The target was a PCI domain-containing protein from Trebouxiophyceae, a group of green algae, and the sequence used may cover just one domain. The site was a mostly helical surface that mixed small hydrophobic side chains with polar and charged ones.

Target sequence: MADLGPATAGFAQLQAAFSKGDLAACKQLLSRLKLELTKLPALPPVYEPSPNAQQQLTLARQVLELAVFLSIKQGDEVAFERNFAQLRVYYGDARPLLPPSDQEATLTALNLLRLLVQNRIAEFHTELEVVPPAVQAAGEVAQVVELEQWLMEGAYNKVLDARARAASDYYKHFLDQLSSTVREEVASCSERAYNSLSVADAAAMMMLGSEAEVVEFAAEHGWEVSNGRITFKPAADKDAAAAAAALPSLDIINHCLNYAREVERIV

The binder was a nanobody of 113 residues, which started as: QVQLVESGGGLVQPGRSLRLSCAASGYTISSYVMAWYRQAPGKQRELVASINSGGSTYYADSVKGRFTISRDNGKNTVYLQMNSLKPEDTAVYYCNVGFNGYWGQGTQVTVSS

Predicted structure:
Amino acid sequence: MADLGPATAGFAQLQAAFSKGDLAACKQLLSRLKLELTKLPALPPVYEPSPNAQQQLTLARQVLELAVFLSIKQGDEVAFERNFAQLRVYYGDARPLLPPSDQEATLTALNLLRLLVQNRIAEFHTELEVVPPAVQAAGEVAQVVELEQWLMEGAYNKVLDARARAASDYYKHFLDQLSSTVREEVASCSERAYNSLSVADAAAMMMLGSEAEVVEFAAEHGWEVSNGRITFKPAADKDAAAAAAALPSLDIINHCLNYAREVERIV
Amino acid sequence: QVQLVESGGGLVQPGRSLRLSCAASGYTISSYVMAWYRQAPGKQRELVASINSGGSTYYADSVKGRFTISRDNGKNTVYLQMNSLKPEDTAVYYCNVGFNGYWGQGTQVTVSS
């Protein structure tokens, strides 16, 4: 029977520091706690039987779950990948030895979303294939899967629309990065496809919540805003180039955008 | 702001049916996976059913064939039709949207003689 006292106390300290947002203390406490975990013989790969084996495994899973959340708050990608790799054993091989985790669906969804944000699509599908069907069906995981499908289809309006406004800070972290990337693609497409848009139409396409946000976004891209409209091209270029080649060039741009969307849906 | 309101729970006899509704406000559900979870006393919350934006569904093995999830995006509402209710279905039922950011208050379902 292993002594869980030191590890249990260390976890309580880590939880307290995490709740206070003291990330530096969390980092030190986690390092010490991981050393205490190496003393627990019931953990993978040893799995030594004992009267408190389940408590050892549960505590280790809880520590690794918190470590993954901490990695997100720290912006530490290397730590995320390392901690999740260790945690995956507790969601796979060790699963029969443990009660269900309240955090599994969330952490699985966050890992998949992370891969999506990093444009690691092959790994996204590989990871998804090893996720149990019940976890895949969880609302969080299923939503990330649907989001990936929309990205591949080029349905950027659906991706921007799917952003959860009151999602936890963890989802918000990744969704903001994804939305920013998608919004820049929509901006590039709009510059090529339109001479101008109304502020209302631009706000809807780029999922910007206020006129102030639209004006700021337009300023960042060098777009002119006047009389409730955004003009994407310089006035001189617009007058001469648009008149001479507008219909063929505009048709070609619209056709290319539609073609890219159709190709993504087929694949 | 964003609210999910569950309704339709109650006390019923085994073998009877109930229909739960989850009305969303301040939030358009059309692009989101909607799910029903339940939590029995002393147990962890478990997924019962989910439906994606395209209408594809999932059901937990314990309810498959008896429960049906559906959505009406025009009414911004998701439903859970629960047939052939068993005492084991006794729980508080919660509606959830997408990335686990919004939960309803829950509606109690009690199946008892």

Every structure and binding outcome here was computed, and none was measured. Residues are numbered sequentially along each chain, not by an antibody scheme, and each variant was made from the best design so far.

## Variant 1: S31R

The binder's Ser31, in CDR1, hydrogen-bonded to the target's Asp161 and, through its backbone, to Gln143. For the S31R variant, the predicted affinity declined sharply, and no reliable binding pose emerged. Arginine could in principle pair with Asp161, but it was probably too long for a space that suited serine.

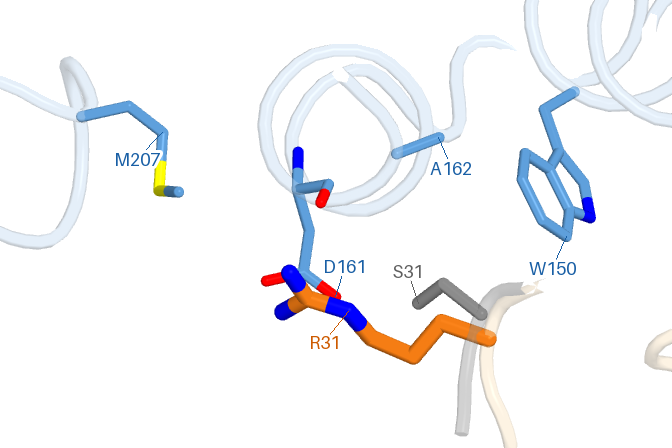
S31R laid onto the earlier pose, with the old side chain gray, the new one orange and the target's Trp150, Asp161, Ala162 and Met207 blue. In every panel, a dashed line is a polar contact in that particular model; the text follows the consensus of the predictions, so the two can differ.

## Variant 2: Y58D

Tyr58, in CDR2, rested against the target's Ala137. Variant Y58D behaved as a compromised binder in the prediction. The nanobody took a different pose, with Asp58 forming a salt bridge to the target's Lys20. That pairing apparently did not make up for losing an aromatic ring over a small hydrophobic patch.

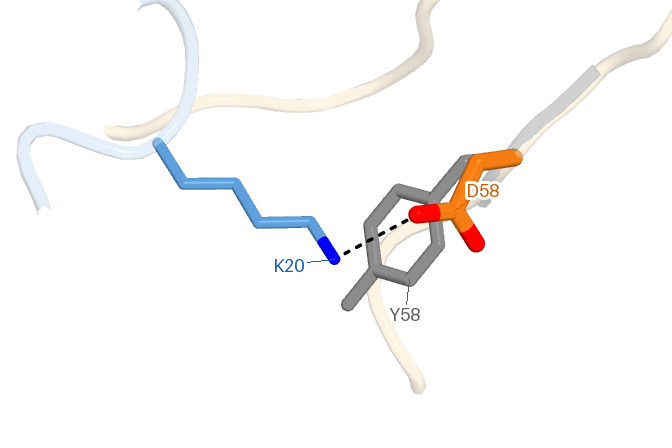
Y58D and the target's Lys20, with the old binder laid onto the new pose.

## Variant 3: Y32S, V33P, N52L

The binder was changed by Y32S, V33P and N52L. In CDR1, Tyr32 had hydrogen-bonded to the target's backbone from Asp161 to Arg163, while Val33 lay against the target's Gly139, Ala142 and Gln143. Asn52, in CDR2, had leaned on the target's Glu146.

What followed for predicted binding was severe impairment, with no dependable pose. Proline lacks an amide hydrogen and may have broken Val33's backbone hydrogen bond to Gln143, but any of the swaps could have contributed.

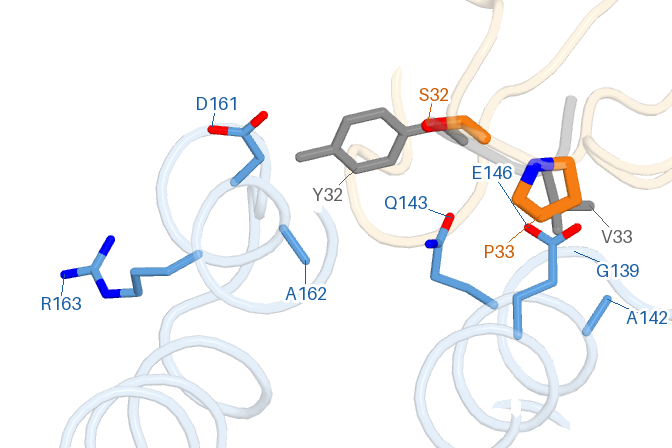
V33P and Y32S near the target's Ala142, Gln143, Asp161 and Ala162.

## Variant 4: Y102W

Tyr102, in CDR3, only grazed the target's Arg165. With Y102W, modelled binding went down steeply, and the nanobody could not be placed with confidence. So faint a contact does not explain the loss, although the larger ring may have been hard to accommodate.

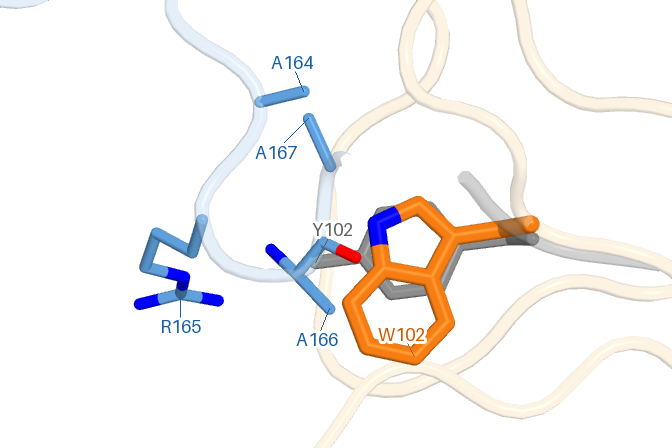
Y102W laid onto the earlier pose, beside target residues Ala164 to Ala167.

## Variant 5: S31V

This swap replaced the serine that bonded to the target's Asp161 and Gln143 with a compact hydrophobic residue. Carrying S31V, the binder was greatly impaired in predicted binding relative to the best design so far, and its pose was uncertain. Both valine and arginine add bulk and remove the hydroxyl, which suggests that serine's size or hydrogen bonding mattered.

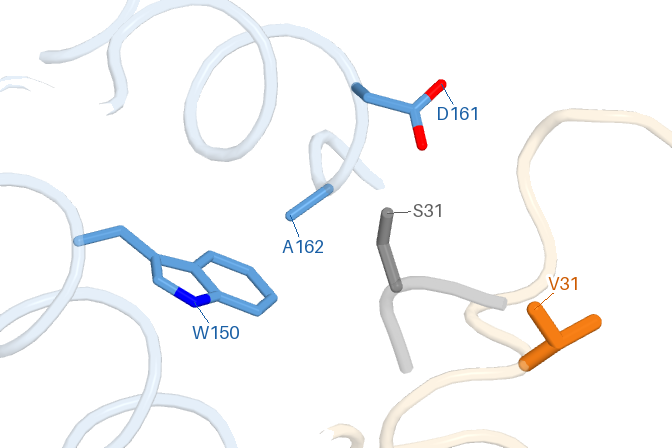
S31V laid onto the earlier pose, with the target's Trp150, Asp161 and Ala162.

## Variant 6: Y32R, S50G, F99Y

Y32R and S50G removed side chains that bonded to the target's backbone, around Ala162 and at Ala137 respectively. F99Y added a hydroxyl to a CDR3 ring nestled among the target's Gln143, Val144, Tyr171 and Leu175.

For this variant, the computed affinity fell heavily, and no convincing complex formed. Burying a hydroxyl in a largely hydrophobic pocket can be costly, but that effect could not be separated from the loss of hydrogen bonds.

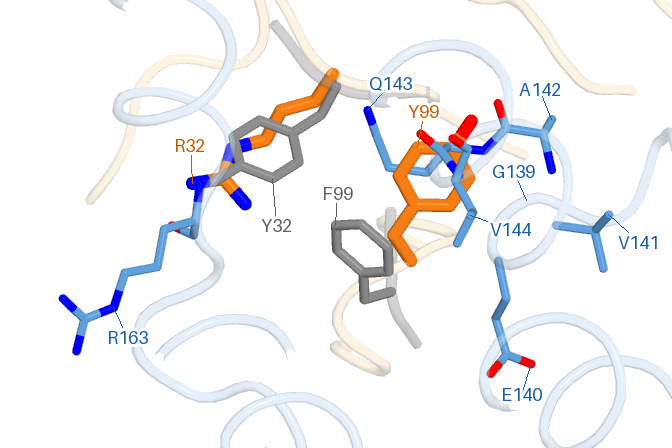
F99Y and Y32R laid onto the earlier pose, with target residues Gly139 to Val144 and Arg163.

## Variant 7: Y32Q, V33S, N100L

The binder's Tyr32 and Val33 sat against the target around Ala162 and Gln143, and Asn100, in CDR3, lay on the target's Glu140. The variant with Y32Q, V33S and N100L behaved as a much poorer binder in the prediction, without a settled pose. Smaller, polar residues in CDR1 may have given up too much packing, though no swap was isolated.

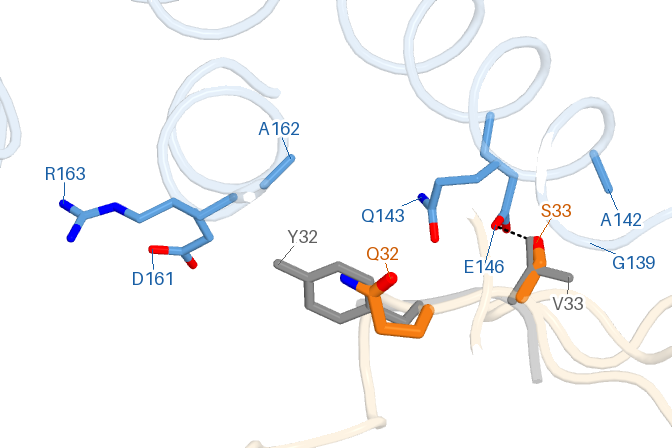
V33S and Y32Q with the target's Gly139, Ala142, Gln143 and Ala162.

## Variant 8: Y32F, V33I, Y102I

Y32F removed the hydroxyl from the tyrosine bonded to the target's backbone, V33I enlarged the valine beside the target's Ala142, and Y102I replaced the ring that skimmed the target's Arg165. What followed was a large loss of predicted binding, and no trustworthy pose. The CDR1 swaps were conservative, but a missing hydroxyl or an extra carbon can matter in a close fit. Y102I could equally have been responsible.

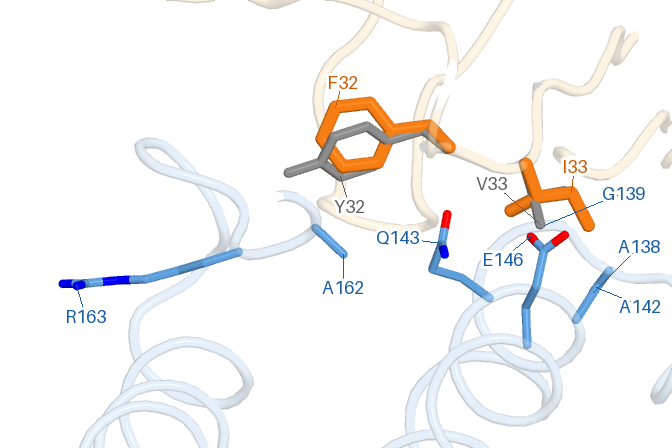
Y32F and V33I laid onto the earlier pose, near the target's Ala142, Gln143, Ala162 and Arg163.

## Variant 9: N52L

Here N52L came alone, replacing the asparagine that lay against the target's Glu146. Predicted binding went far down, leaving the pose unresolved. Leucine is close to asparagine in size, so the likely problem was a nonpolar group beside a carboxylate that needed polar partners.

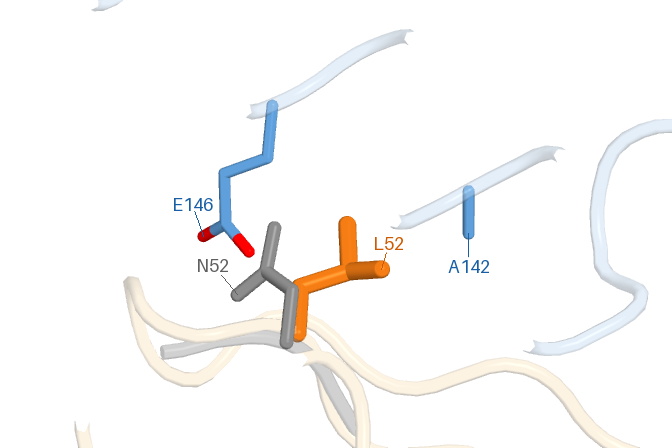
N52L laid onto the earlier pose, with the target's Ala142 and Glu146.

## Variant 10: G54Y, G98R, F99L

Gly54, in CDR2, brushed the target's Glu146. In CDR3, Gly98 shared a backbone hydrogen bond with the target's Glu140, and Phe99 occupied the pocket by the target's Val144. Carrying G54Y, G98R and F99L, the binder was severely impaired in computed binding and had no reliable placement. Large side chains in place of glycines may have crowded the interface, or leucine may have underfilled the pocket.

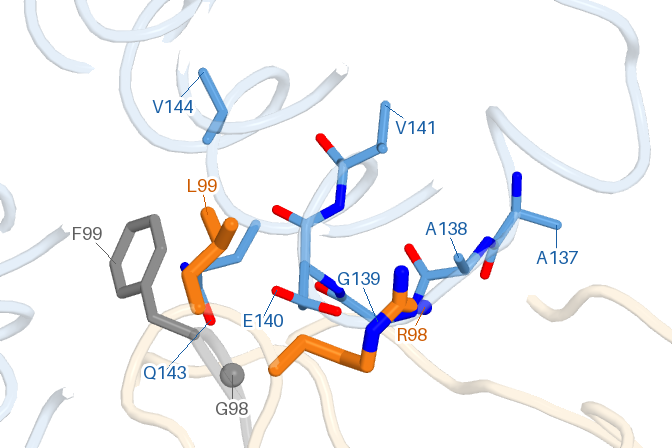
F99L and G98R laid onto the earlier pose, near the target's Glu140, Gln143 and Val144.

## Variant 11: S53L

Ser53, in CDR2, hydrogen-bonded to the target's Glu146 through both backbone and side chain. For the S53L variant, the expected affinity dropped sharply, with no clear pose. As at position 52, leucine probably deprived the glutamate of a polar neighbour. The starting nanobody remained the best design so far.

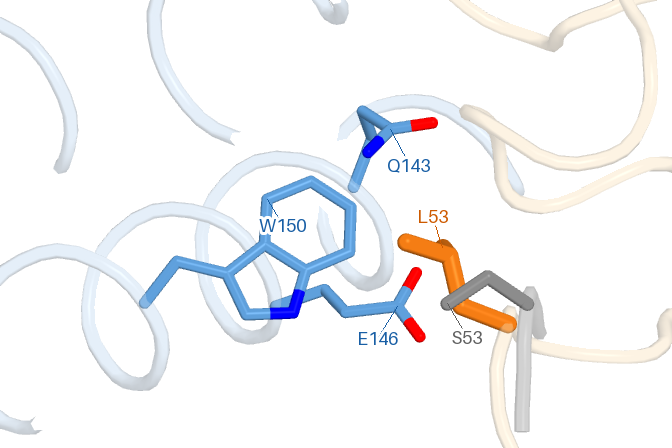
S53L laid onto the earlier pose, with the target's Gln143, Glu146 and Trp150.

## Variant 12: Y102Q

This swap put glutamine in place of the tyrosine that lightly touched the target's Arg165. Variant Y102Q behaved as an improved binder in the prediction and was carried forward.

Gln102 itself only grazed the target's Ala167. Elsewhere, the binder's Val33 gained contact with the target's Glu146, while its Ser31 lost the backbone bond to Gln143. A flexible polar residue at the rim may have let the nanobody settle better than tyrosine or tryptophan did.

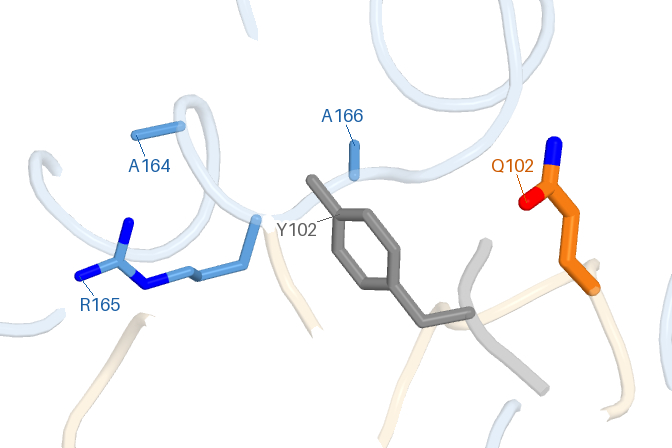
Y102Q beside the target's Ala164, Arg165 and Ala166.

## Variant 13: Y27P, M34V, G54R

The binder was changed by Y27P, M34V and G54R. In CDR1, Tyr27 had rested on the target's Arg165 and Met34 had made no lasting contact, while Gly54 had just reached the target's Glu146. What followed for predicted binding was enhancement, and all three swaps were kept.

Arg54 hydrogen-bonded to the target's Gln149 and formed a salt bridge with its Glu153. Pro27 only skimmed Arg165, and Val34 stayed off the interface. Arginine's reach to an acidic partner was a plausible source of the gain, but the other swaps may have helped by reshaping CDR1.

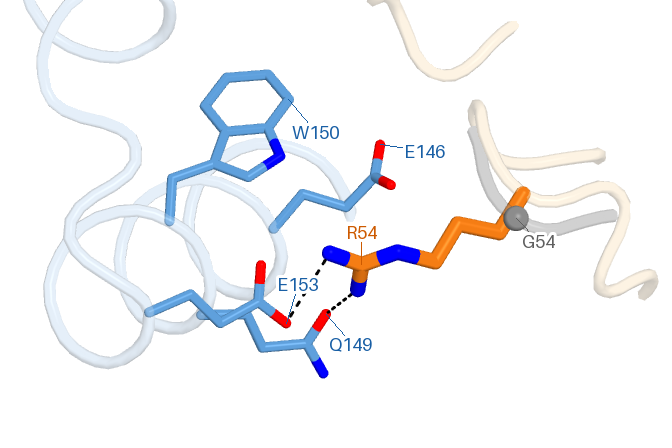
G54R with the target's Glu146, Gln149, Trp150 and Glu153.

## Variant 14: V33Y

The binder's Val33 now fitted against the target's Gly139, Ala142, Gln143 and Glu146. With V33Y, modelled binding went down drastically, and the swap was dropped. No credible pose remained, probably because valine already sat too close to the helix to leave room for a ring.

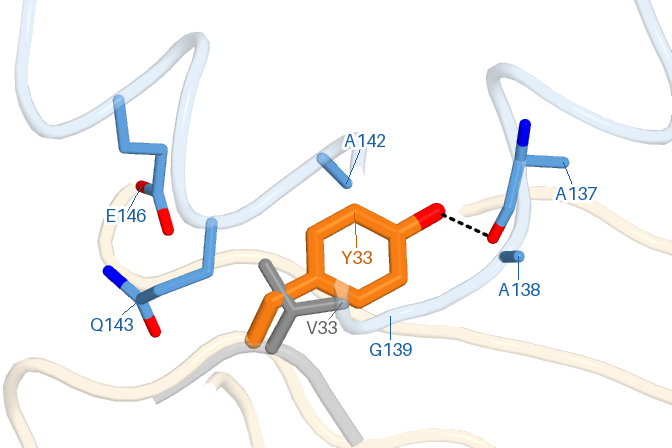
V33Y near the target's Gly139, Ala142, Gln143 and Glu146.

## Variant 15: N100L

By this point, the binder's Asn100 made only glancing contact with the target's Ala167. Carrying N100L, the binder was improved in predicted binding and became the best design so far.

Leu100 lay against the target's Arg165, perhaps along its hydrocarbon stem, and the binder's Phe99 gained contact with the target's Ala162. The same swap had been part of variant 7, where its companions or the earlier background presumably hid any benefit.

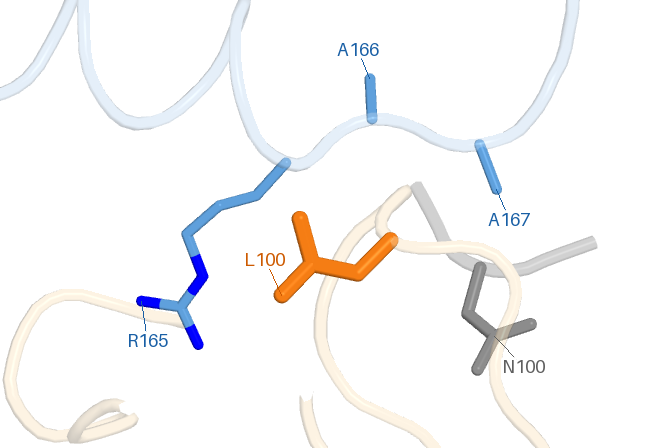
N100L with the target's Arg165, Ala166 and Ala167.

## Variant 16: R54D

This swap reversed the charge of the arginine that held the target's Gln149 and Glu153. For the R54D variant, the predicted affinity declined steeply, so arginine stayed. Asp54 found no stable partner, and the binder's Gln44 lost its hydrogen bond to the target's Asp102. Aspartate was probably both too short and repelled by the target's nearby glutamates.

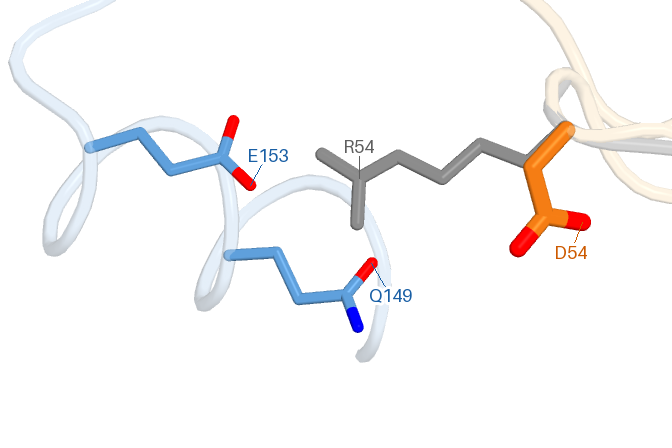
R54D with the target's Gln149 and Glu153.

## The final design and what the predictions favored

The best design overall was variant 15, which carried Y27P, M34V, G54R, N100L and Y102Q. It was predicted to bind far better than the start, with a confidently modelled interface.

Final sequence: QVQLVESGGGLVQPGRSLRLSCAASGPTISSYVVAWYRQAPGKQRELVASINSRGSTYYADSVKGRFTISRDNGKNTVYLQMNSLKPEDTAVYYCNVGFLGQWGQGTQVTVSS

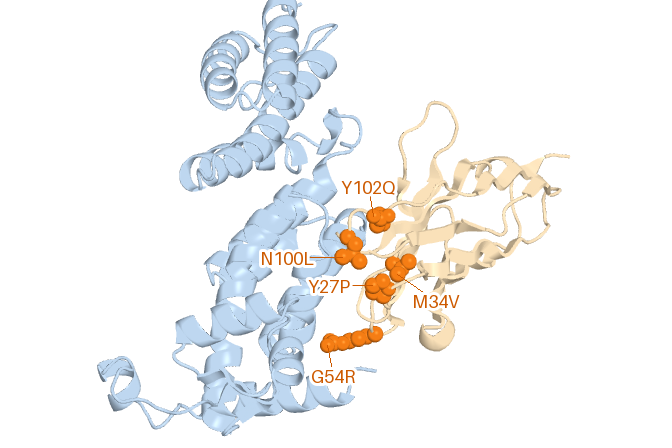
The final complex, with the target pale blue, the binder pale orange and side chains that differ from the start as orange spheres.

The predictions favored a closely fitted core: the binder's aromatic Phe99 among the target's Val144, Tyr171 and Leu175, compact Val33 against the target's Ala142 and Gln143, and Tyr32 bonding to its Asp161 and Ala162. Positions 32 and 99 were only changed in combinations, so their exact needs were less certain.

In CDR2, they favored small polar residues at 52 and 53 for the target's Glu146, a long positive side chain at 54 for its Glu153, and tyrosine at 58 over its Ala134 and Ala137. The binder's Tyr37, Gln44 and Ser50 added hydrogen bonds to the target's backbone. At the rim, leucine suited position 100 and glutamine suited 102.

The swaps to avoid, by these predictions, were those that added bulk at binder positions 31, 33 or 102, put hydrophobic residues at 52 or 53, or brought negative charge to 54 or 58.